Biochemist: The target is a four-helix bundle protein from Bacteria candidate phyla, and the binder is a 91-residue minibinder.
Target sequence: MNNCLVKNFYDLEVWKEAHKLILEIYKIIKTFPKEERFGIIEQLRRAGTSITANIAEGFGRYHFKDKIKFYYQSRGSLLEVQNFLLLSKDLGYINTEKYNECEKKIDGIKKLTNGLINSISKQIN
Starting binder sequence: SRREEIENAALYFNIKVVEKAVRLDEDEPEEKKYESMRRIVEEVVGEILGLSEEEIEKLASAFMKVYRNGEKEDKSELFSILVKYVERALQ

Folding the sequences together gives this model.
């Protein structure tokens, strides 16, 4: 029985929810001033895509010590997204209602990410 | 390697149970939380790993110990149980 028990990284709820957030970020930044193309727009794209990229890479790593490093990096990127969205709200690029909607998604992803990390942390030397 | 496959599958199922357990109502009485955890374990792991009702209850109890307290020994016990059930399912 080869791999029929273990699915793919995109079957993880944390990946699915992060993927939805990234898609929403891409819609949001289309409304940002063009002056931000190499500023906040670029930073949100980089940090947003890093969330799921790190989940996928951690999923593919064999050693739990390697997995957890990538999952920590994903959590860090999630906080970067929150930081830039908060800045975007305070600059007036998104309104408070849109920010709060995103923050609710981010809070859910934080919980899932912490659950993922905690599942591993006591298996490490 | 075969050990790698077994351990990664055990971690995968641990994660899948925890993902649903994140949604548990923390304000519920302990017995209701246990019932919810047992249903999660049955849904996520039971049929796939061929668990009996007794094995589902044992695994749910192990998850609840980790959920309540998270002690190193409880996490190690949970992982050992999952590895055992995964290894059996792969034979």
């Amino acid at each position: 029985m080869n791999n029929c028990l273990v699915k793919n990284f995109y079957d993880l709820e944390v990946w699915k929810e992060a993927h939805k957030l990234i898609l929403e970020i891409y819609k949001i930044i289309k409304t940002f001033p063009k002056e931000e193309r190499f500023g906040i727009i670029e930073q949100l794209r980089r940090a947003g895509t890093s969330i799921t990229a790190n989940i996928a890479e951690g999923f593919g790593r064999y050693h739990f010590k390697d997995k957890i490093k990538f999952y920590y990096q994903s959590r860090g990127s999630l906080l970067e997204v929150q930081n830039f969205l908060l800045l975007s709200k305070d600059l007036g690029y998104i309104n408070t209602e849109k920010y709060n909607e995103c923050e609710k998604k981010i809070d859910g992803i934080k919980k899932l990410t912490n659950g993922l990390i905690n599942s591993i942390s006591k298996q490490i030397n | 390697s075969r050990r790698e496959e077994i351990e990664n599958a055990a971690l995968y199922f641990n994660i899948k149970v925890v993902e649903k357990a994140v949604r548990l109502d923390e304000d519920e009485p302990e017995e209701k939380k246990y019932e919810s955890m047992r249903r999660i374990v049955e849904e996520v792991v039971g049929e796939i790993l061929g668990l009996s009702e007794e094995e589902i209850e044992k695994l749910a109890s192990a998850f609840m110990k980790v959920y309540r307290n998270g002690e190193k020994e409880d996490k190690s016990e949970l992982f050992s149980i999952l590895v055992k059930y995964v290894e059996r399912a792969l034979q």

Structural biologist: Nothing here has been measured: the structures are computed, and every effect on binding is a prediction.

Biochemist: Is it true that mutating glutamate 4 to phenylalanine, alanine 9 to methionine and leucine 49 to valine together would leave binding to the target unaffected?

Structural biologist: No, binding is predicted to drop, so the starting design remains the running best. In the model, binder Phe4 gains packing on target Tyr62, where Glu4 makes only slight contact, and Met9 reaches target Leu5 and Lys7. Against that, Val49 loses a light touch on target Leu5, and binder Tyr12 no longer packs on target Val6. Extra greasy contact evidently doesn't guarantee a better interface, though the three mutations can't be separated.

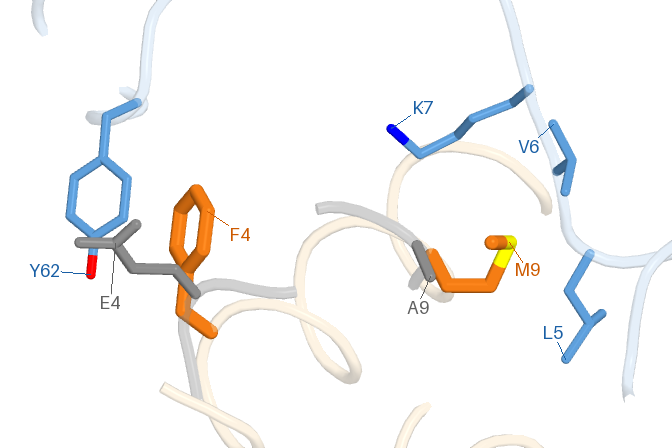
Close-up of alanine 9 to methionine and glutamate 4 to phenylalanine, with the old side chains gray, the new ones orange and target residues Leu5, Val6, Lys7 and Tyr62 blue. The close-ups each come from a single predicted structure, whose polar contacts are dashed; only those that persist from model to model count as bonds in the text.

Biochemist: Does the mutant with glutamate 7 to arginine, asparagine 8 to lysine and valine 86 to isoleucine bind the target less well than the running best?

Structural biologist: Yes, far less well, by prediction, and it is set aside. The model can't place this mutant reliably on the target, so there are no new contacts to read. In the running best, Glu7 lightly touches target Phe64, Asn8 sits among target Val6, Arg61, Tyr62, Phe64 and Lys67, and Val86 grazes Leu5. Two new positive charges near target Arg61 and Lys67 may well be repelled, but the trial doesn't isolate them from the change at 86.

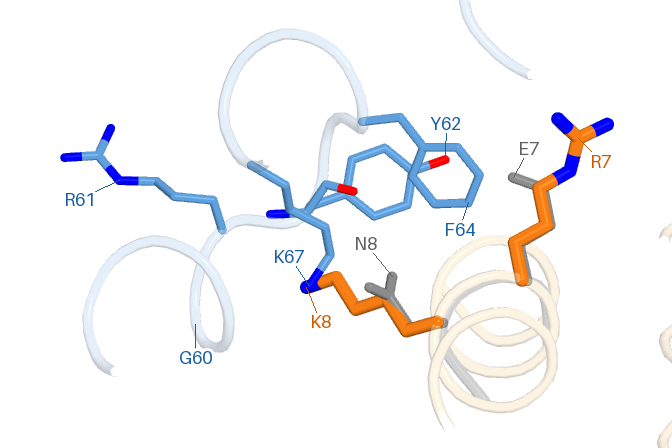
Close-up of asparagine 8 to lysine and glutamate 7 to arginine, laid onto the earlier design's pose, near target Gly60, Arg61, Tyr62, Phe64 and Lys67.

Biochemist: Categorise tyrosine 67 to valine: affinity-enhancing, affinity-reducing, or affinity-neutral.

Structural biologist: Affinity-neutral, as predicted, and the running best doesn't change. Residue 67 is on the binder's third helix and has no steady contact with the target as either tyrosine or valine. A neutral result fits a position outside the interface.

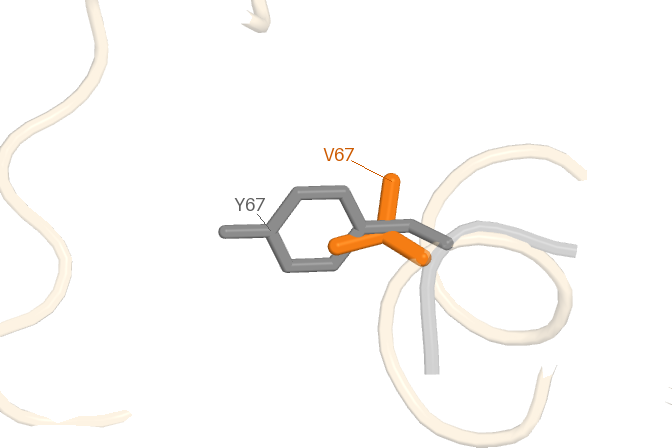
Close-up of tyrosine 67 to valine, with no target residue close enough to be drawn.

Biochemist: If you have time, could you check for me whether tyrosine 12 to phenylalanine gives the target a stronger partner than the running best?

Structural biologist: No, a weaker one is predicted, so Tyr12 stays. On the first helix, Tyr12 packs on target Val6, Lys7 and Phe59. Phe12 keeps Lys7 but trades the other two for Asp11 and Leu12. The mutation removes only a hydroxyl, so the likely lesson is that this ring needs its polar edge to settle well, even though the model shows no hydrogen bond from it.

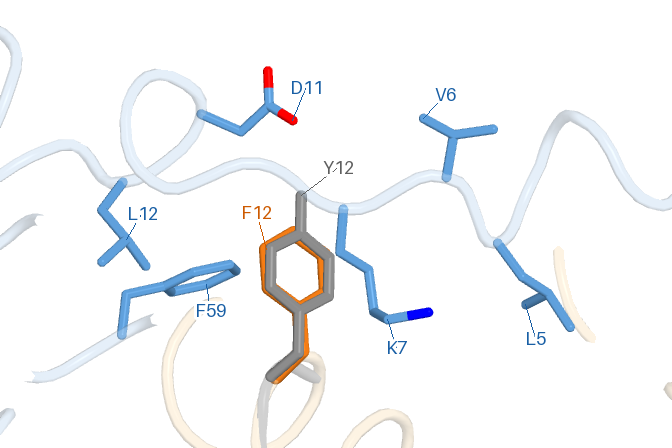
Close-up of tyrosine 12 to phenylalanine near target Leu5, Val6, Lys7, Asp11, Leu12 and Phe59.

Biochemist: Is it true that phenylalanine 13 to leucine would leave binding unaffected?

Structural biologist: No, binding is expected to drop, and Phe13 is kept. Both side chains pack on target Leu5. With Leu13, binder Ile48 also moves onto Leu5, but binder Leu90 leaves it and Tyr12 loses target Val6. A plausible reading is that the broad aromatic ring fills this greasy spot better than the smaller leucine.

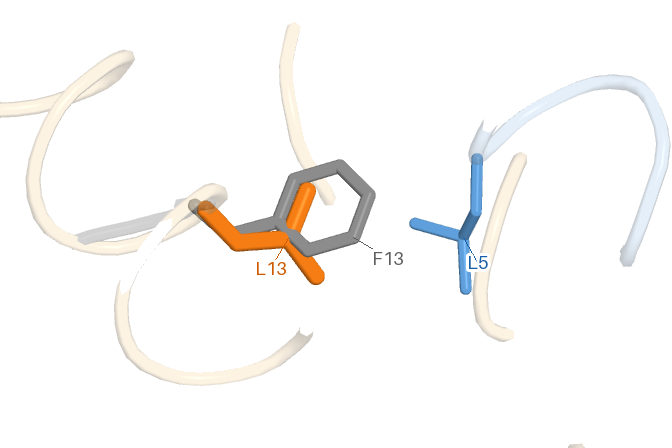
Close-up of phenylalanine 13 to leucine against target Leu5.

Biochemist: Does the mutant with isoleucine 15 to proline, glutamate 19 to aspartate and serine 76 to asparagine bind less well than the running best?

Structural biologist: Yes, far less well in the predictions, and it is dropped. No reliable placement survives. Before the change, Ile15 packs on target Leu116, while Glu19 packs on target Leu12, Glu13 and Leu112 and hydrogen-bonds to the backbone of Glu13. Ser76 only brushes Lys122 and Gln123. Proline in the middle of a helix usually disrupts it, which makes it a strong suspect, but the shortened acid at 19 is changed at the same time.

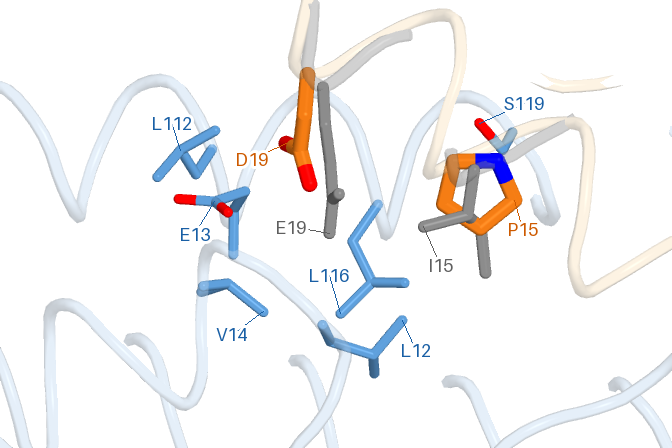
Close-up of glutamate 19 to aspartate and isoleucine 15 to proline, laid onto the earlier design's pose, near target Leu12, Glu13, Val14, Leu112, Leu116 and Ser119.

Biochemist: Categorise valine 66 to alanine: affinity-enhancing, affinity-reducing, or affinity-neutral.

Structural biologist: Affinity-enhancing, by prediction, and this mutant becomes the running best. Residue 66 is on the third helix, and neither valine nor alanine touches the target. The contacts therefore don't explain the gain; any benefit would have to be indirect, through the binder itself.

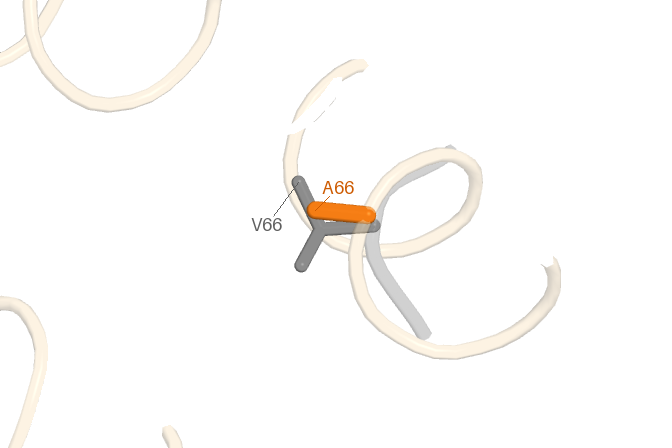
Close-up of valine 66 to alanine, with no target residue close enough to be drawn.

Biochemist: If you have time, could you check whether glutamate 7 to proline, glutamate 19 to aspartate and lysine 72 to histidine together give the target a stronger partner?

Structural biologist: No, a far weaker one is predicted, and Ala66 alone carries on. Again the model finds no dependable pose. What is at stake is Glu7's light touch on target Phe64, Glu19's packing and backbone hydrogen bond around target Glu13, and Lys72's packing on target Lys122. Proline and aspartate 19 are both present in this failure, as in the earlier one, so neither can be blamed alone.

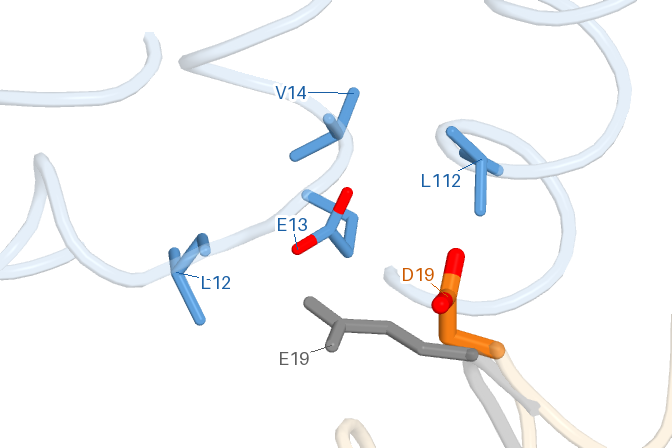
Close-up of glutamate 19 to aspartate, laid onto the earlier design's pose, near target Leu12, Glu13, Val14 and Leu112.

Biochemist: Is it true that asparagine 8 to glutamine would leave binding unaffected?

Structural biologist: No, binding is predicted to drop sharply, so Asn8 stays for now. That is surprising from the contacts: Gln8 keeps the hydrogen bonds to the Tyr62 backbone and to Lys67 of the target, and adds packing on Tyr62. Binder Arg23 even gains a salt bridge with target Glu13. The only loss seen is Tyr12's packing on target Val6, which hardly accounts for so large a fall.

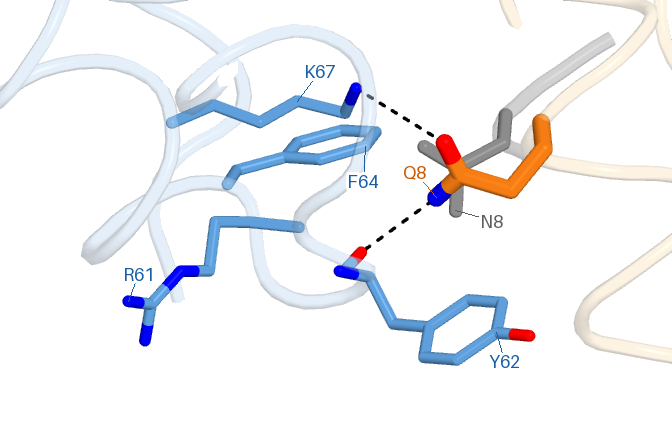
Close-up of asparagine 8 to glutamine near target Arg61, Tyr62, Phe64 and Lys67.

Biochemist: Does the mutant with glutamate 4 to leucine, phenylalanine 13 to alanine and phenylalanine 79 to methionine bind less well than the running best?

Structural biologist: Yes, far less well, according to the model, and it goes no further. Leu4 still packs on target Tyr62 but loses Glu4's hydrogen bond to His63. Ala13 scarcely reaches Leu5, and Met79 holds Gln123 but gives up Phe64. Binder Leu90 also leaves Leu5. New contacts from Tyr12 to target Lys67 and from Lys16 to Leu5 and Val6 don't compensate. Losing two aromatic rings probably matters, though the shares can't be divided.

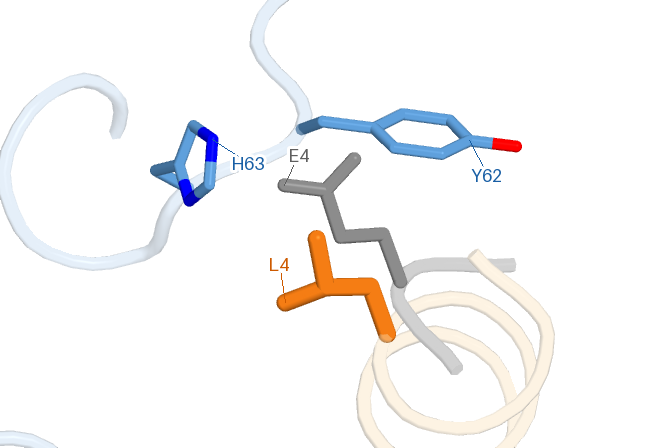
Close-up of glutamate 4 to leucine near target Tyr62 and His63.

Biochemist: Categorise asparagine 14 to glutamine: affinity-enhancing, affinity-reducing, or affinity-neutral.

Structural biologist: Affinity-reducing, as predicted, so Asn14 remains. Both side chains graze target Ser119 and no more. Tyr12 loses target Val6, while Glu19 is no longer crowded against the like-charged Glu13. Perhaps the longer side chain fits less easily here, but the contacts give only weak support.

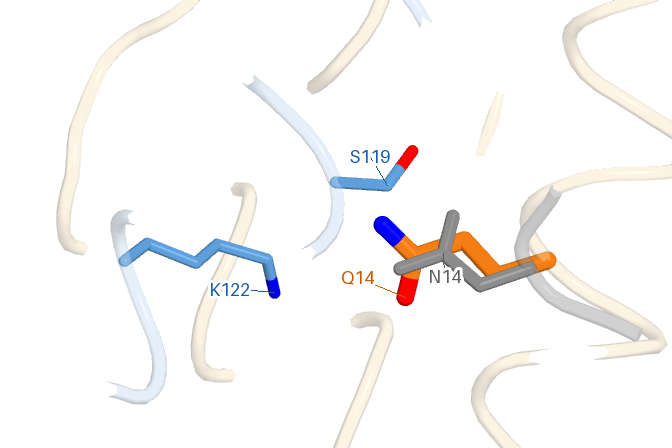
Close-up of asparagine 14 to glutamine near target Ser119 and Lys122.

Biochemist: If you have time, could you check whether asparagine 8 to glutamine, now joined by lysine 75 to tyrosine and serine 76 to lysine, gives a stronger partner than the running best?

Structural biologist: Yes, a stronger partner is predicted, and all three mutations are carried forward. Gln8 makes the same contacts as when tried alone. Tyr75, on the fourth helix, keeps the packing on target Lys122 and the hydrogen bond from its own backbone to Gln123. Lys76 only skims those two residues, but neighbouring Lys72 gains a hydrogen bond to the backbone of target Ile124. Since Gln8 alone is predicted to be harmful, the gain seems to depend on its company; which partner matters is unresolved.

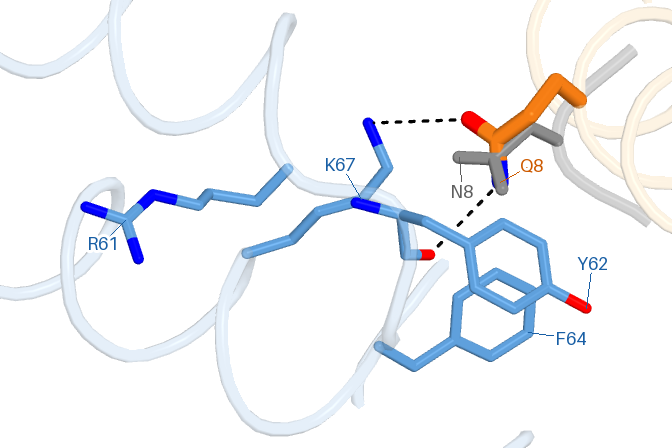
Close-up of asparagine 8 to glutamine near target Arg61, Tyr62, Phe64 and Lys67.

Biochemist: Is it true that valine 45 to leucine would leave binding unaffected?

Structural biologist: No, binding is predicted to drop, and Val45 is retained. This second-helix residue has no steady target contact in either form. Binder Leu11 even picks up target Ser119, so the interface offers no explanation.

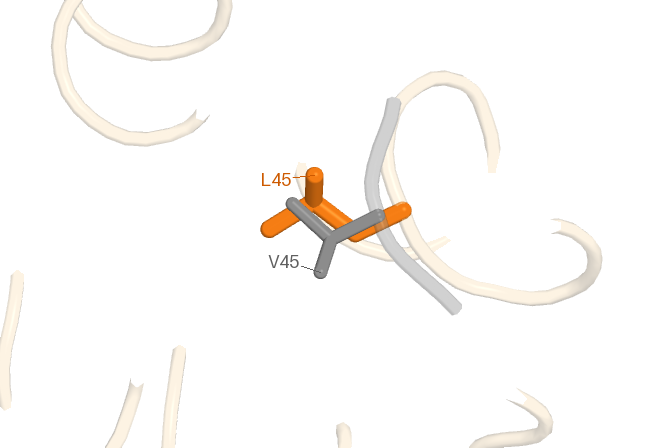
Close-up of valine 45 to leucine, with no target residue close enough to be drawn.

Biochemist: Does the leucine 11 to methionine mutant bind less well than the running best?

Structural biologist: No, it is predicted to bind better, and Met11 joins the running best. Leu11 packs on target Phe64, Lys67 and Ile120; Met11 keeps Phe64 and Ile120 and swaps Lys67 for Ser119. Glu19 also gains a hydrogen bond to the backbone of target Val14. Methionine's longer, more flexible chain may suit this greasy patch.

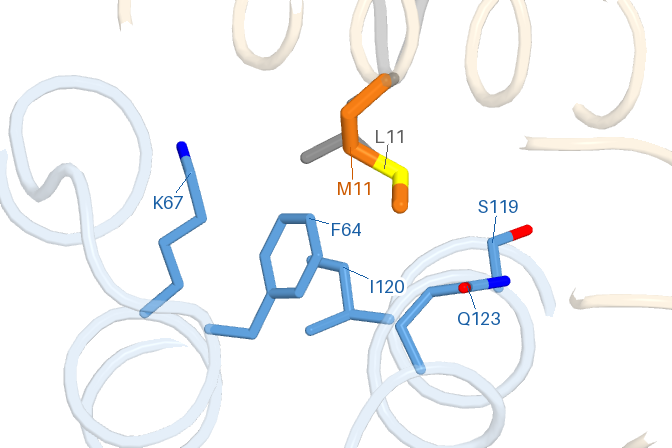
Close-up of leucine 11 to methionine near target Phe64, Lys67, Ser119, Ile120 and Gln123.

Biochemist: Categorise methionine 11 back to leucine, with asparagine 14 to glutamine and valine 45 to leucine.

Structural biologist: Affinity-reducing, in the predictions, so Met11, Asn14 and Val45 all stay. Leu11 returns to target Lys67 and leaves Ser119. Glu19 loses its bond to the Val14 backbone, and Lys76 loses one to target Asn125, while the backbone of binder Gly70 gains one to Lys122. The drop agrees with the separate results at all three positions, without showing which dominates.

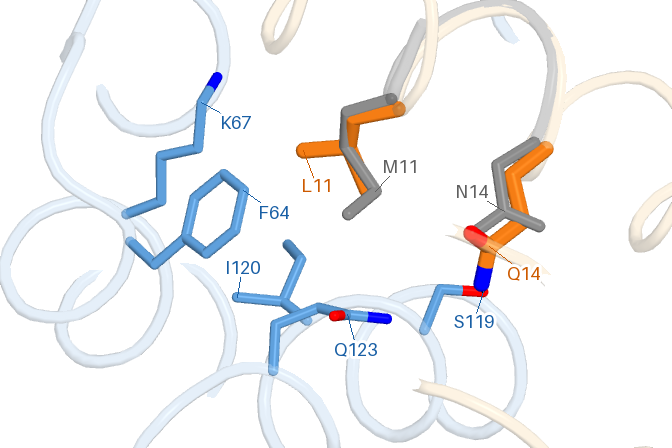
Close-up of methionine 11 to leucine and asparagine 14 to glutamine near target Phe64, Lys67, Ser119, Ile120 and Gln123.

Biochemist: If you have time, could you check whether glutamate 7 to lysine, glutamine 8 to glutamate and lysine 76 to serine together give a stronger partner?

Structural biologist: No, a weaker one is predicted, and the running best stands. Glu7's hydrogen bond to target Tyr62 disappears, Gln8's packing on that same ring fades to slight contact, and Ser76 is too short to keep Lys76's hydrogen bond to Asn125. Met11 gains Gln123, which doesn't make up for it. Lost polar contacts are the likely cause, shared among three sites.

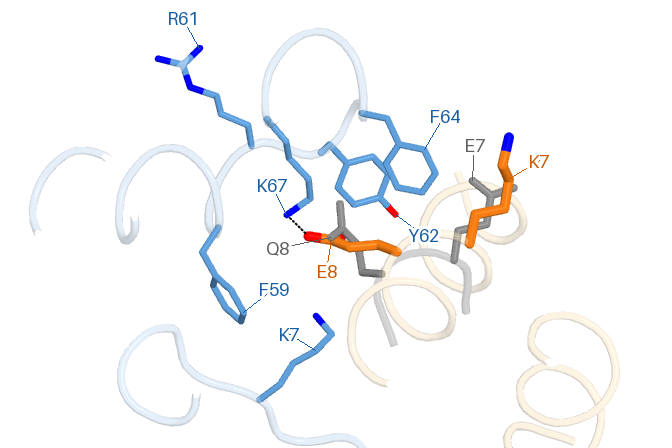
Close-up of glutamine 8 to glutamate and glutamate 7 to lysine near target Lys7, Phe59, Arg61, Tyr62, Phe64 and Lys67.

Biochemist: Is it true that glutamate 19 to lysine would leave binding unaffected?

Structural biologist: No, binding is predicted to collapse, and Glu19 is kept. Glu19 packs on target Leu12, Glu13 and Leu112 and hydrogen-bonds to the backbone of Glu13 and Val14; with Lys19 the model finds no trustworthy pose. Charge alone might favor lysine beside target Glu13, so the backbone hydrogen bonds probably matter more. Here a single mutation is responsible.

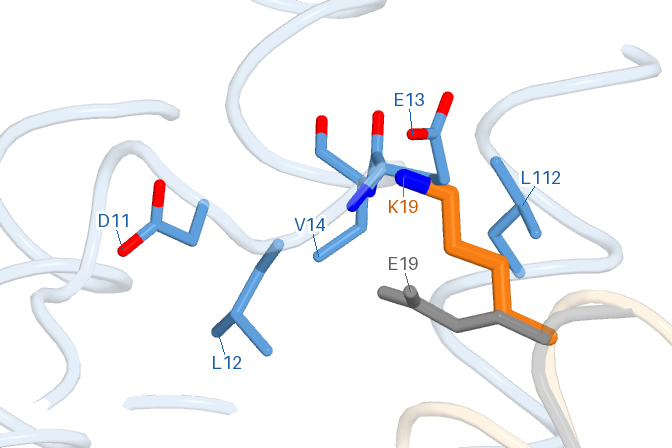
Close-up of glutamate 19 to lysine, laid onto the earlier design's pose, near target Asp11, Leu12, Glu13, Val14 and Leu112.

Biochemist: Does the lysine 72 to arginine mutant bind less well than the running best?

Structural biologist: No, just as well, by prediction, so Lys72 simply stays. Lys72 packs on target Lys122 and hydrogen-bonds to the backbone of Ile124. Arg72 does both and adds the backbones of Ser121 and Lys122. The extra bonds bring no predicted gain, perhaps because a second positive charge-bearing group still sits beside Lys122.

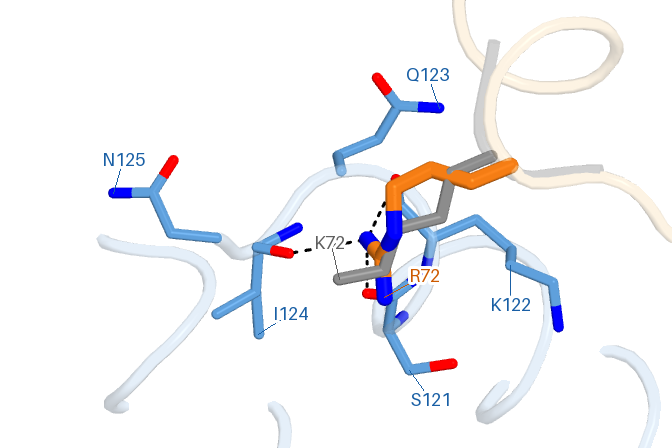
Close-up of lysine 72 to arginine near target Ser121, Lys122, Gln123, Ile124 and Asn125.

Biochemist: Categorise isoleucine 48 to valine: affinity-enhancing, affinity-reducing, or affinity-neutral.

Structural biologist: Affinity-neutral, as modelled, and Ile48 remains. Isoleucine only grazes target Leu5; valine grazes Leu5 and Cys4. Two similar greasy side chains at the rim give much the same result.

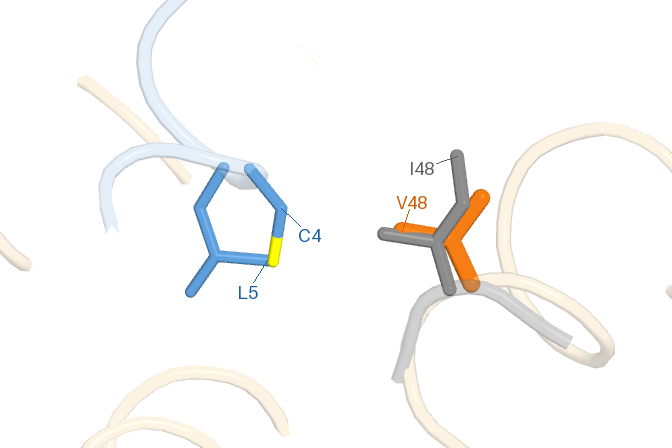
Close-up of isoleucine 48 to valine near target Cys4 and Leu5.

Biochemist: So which design is the overall best?

Structural biologist: The one carrying glutamine 8, methionine 11, alanine 66, tyrosine 75 and lysine 76, predicted to bind far better than the starting design.
Final binder sequence: SRREEIEQAAMYFNIKVVEKAVRLDEDEPEEKKYESMRRIVEEVVGEILGLSEEEIEKLASAFMKAYRNGEKEDYKELFSILVKYVERALQ

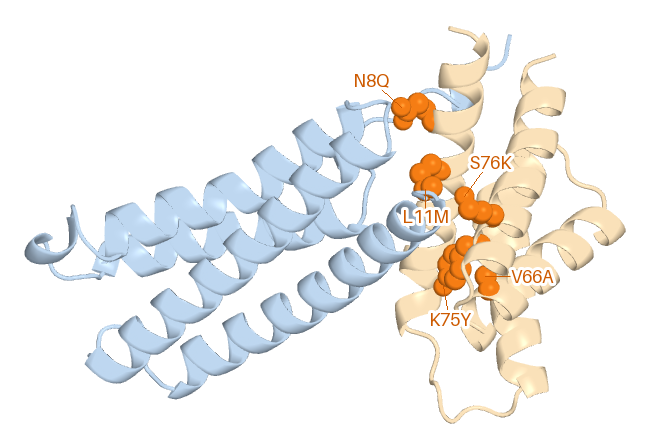
The whole final complex, with the target pale blue, the binder pale orange and the side chains that differ from the start shown as orange spheres.

Biochemist: What does this target want from a binder?

Structural biologist: The predictions favor a first helix that presents a greasy face with a few well-placed polar groups. Position 19 wants glutamate, for the target backbone at Glu13 and Val14; lysine fails alone, and aspartate appears only in failed combinations. Position 12 wants tyrosine rather than phenylalanine, and 13 wants phenylalanine against Leu5. Position 11 favors methionine over leucine beside Phe64 and Ile120. Ile15 and Val18 add greasy packing on Leu116 and Gly115, though 18 is never tested and 15 only in company.

On the fourth helix, a long positive side chain suits 72, lysine or arginine alike. Tyr75 and Lys76 are favored as a set with Gln8, not individually proven, and Phe79 looks worth keeping for Phe64 and Gln123.

The predictions advise against proline within the first helix and added positive charge at 7 and 8, both with the doubt that comes from combined mutations. They also disfavor glutamine at 14 and leucine at 45. Finally, positions away from the interface still count: alanine 66 helps and leucine 45 hurts, with no contact to explain either.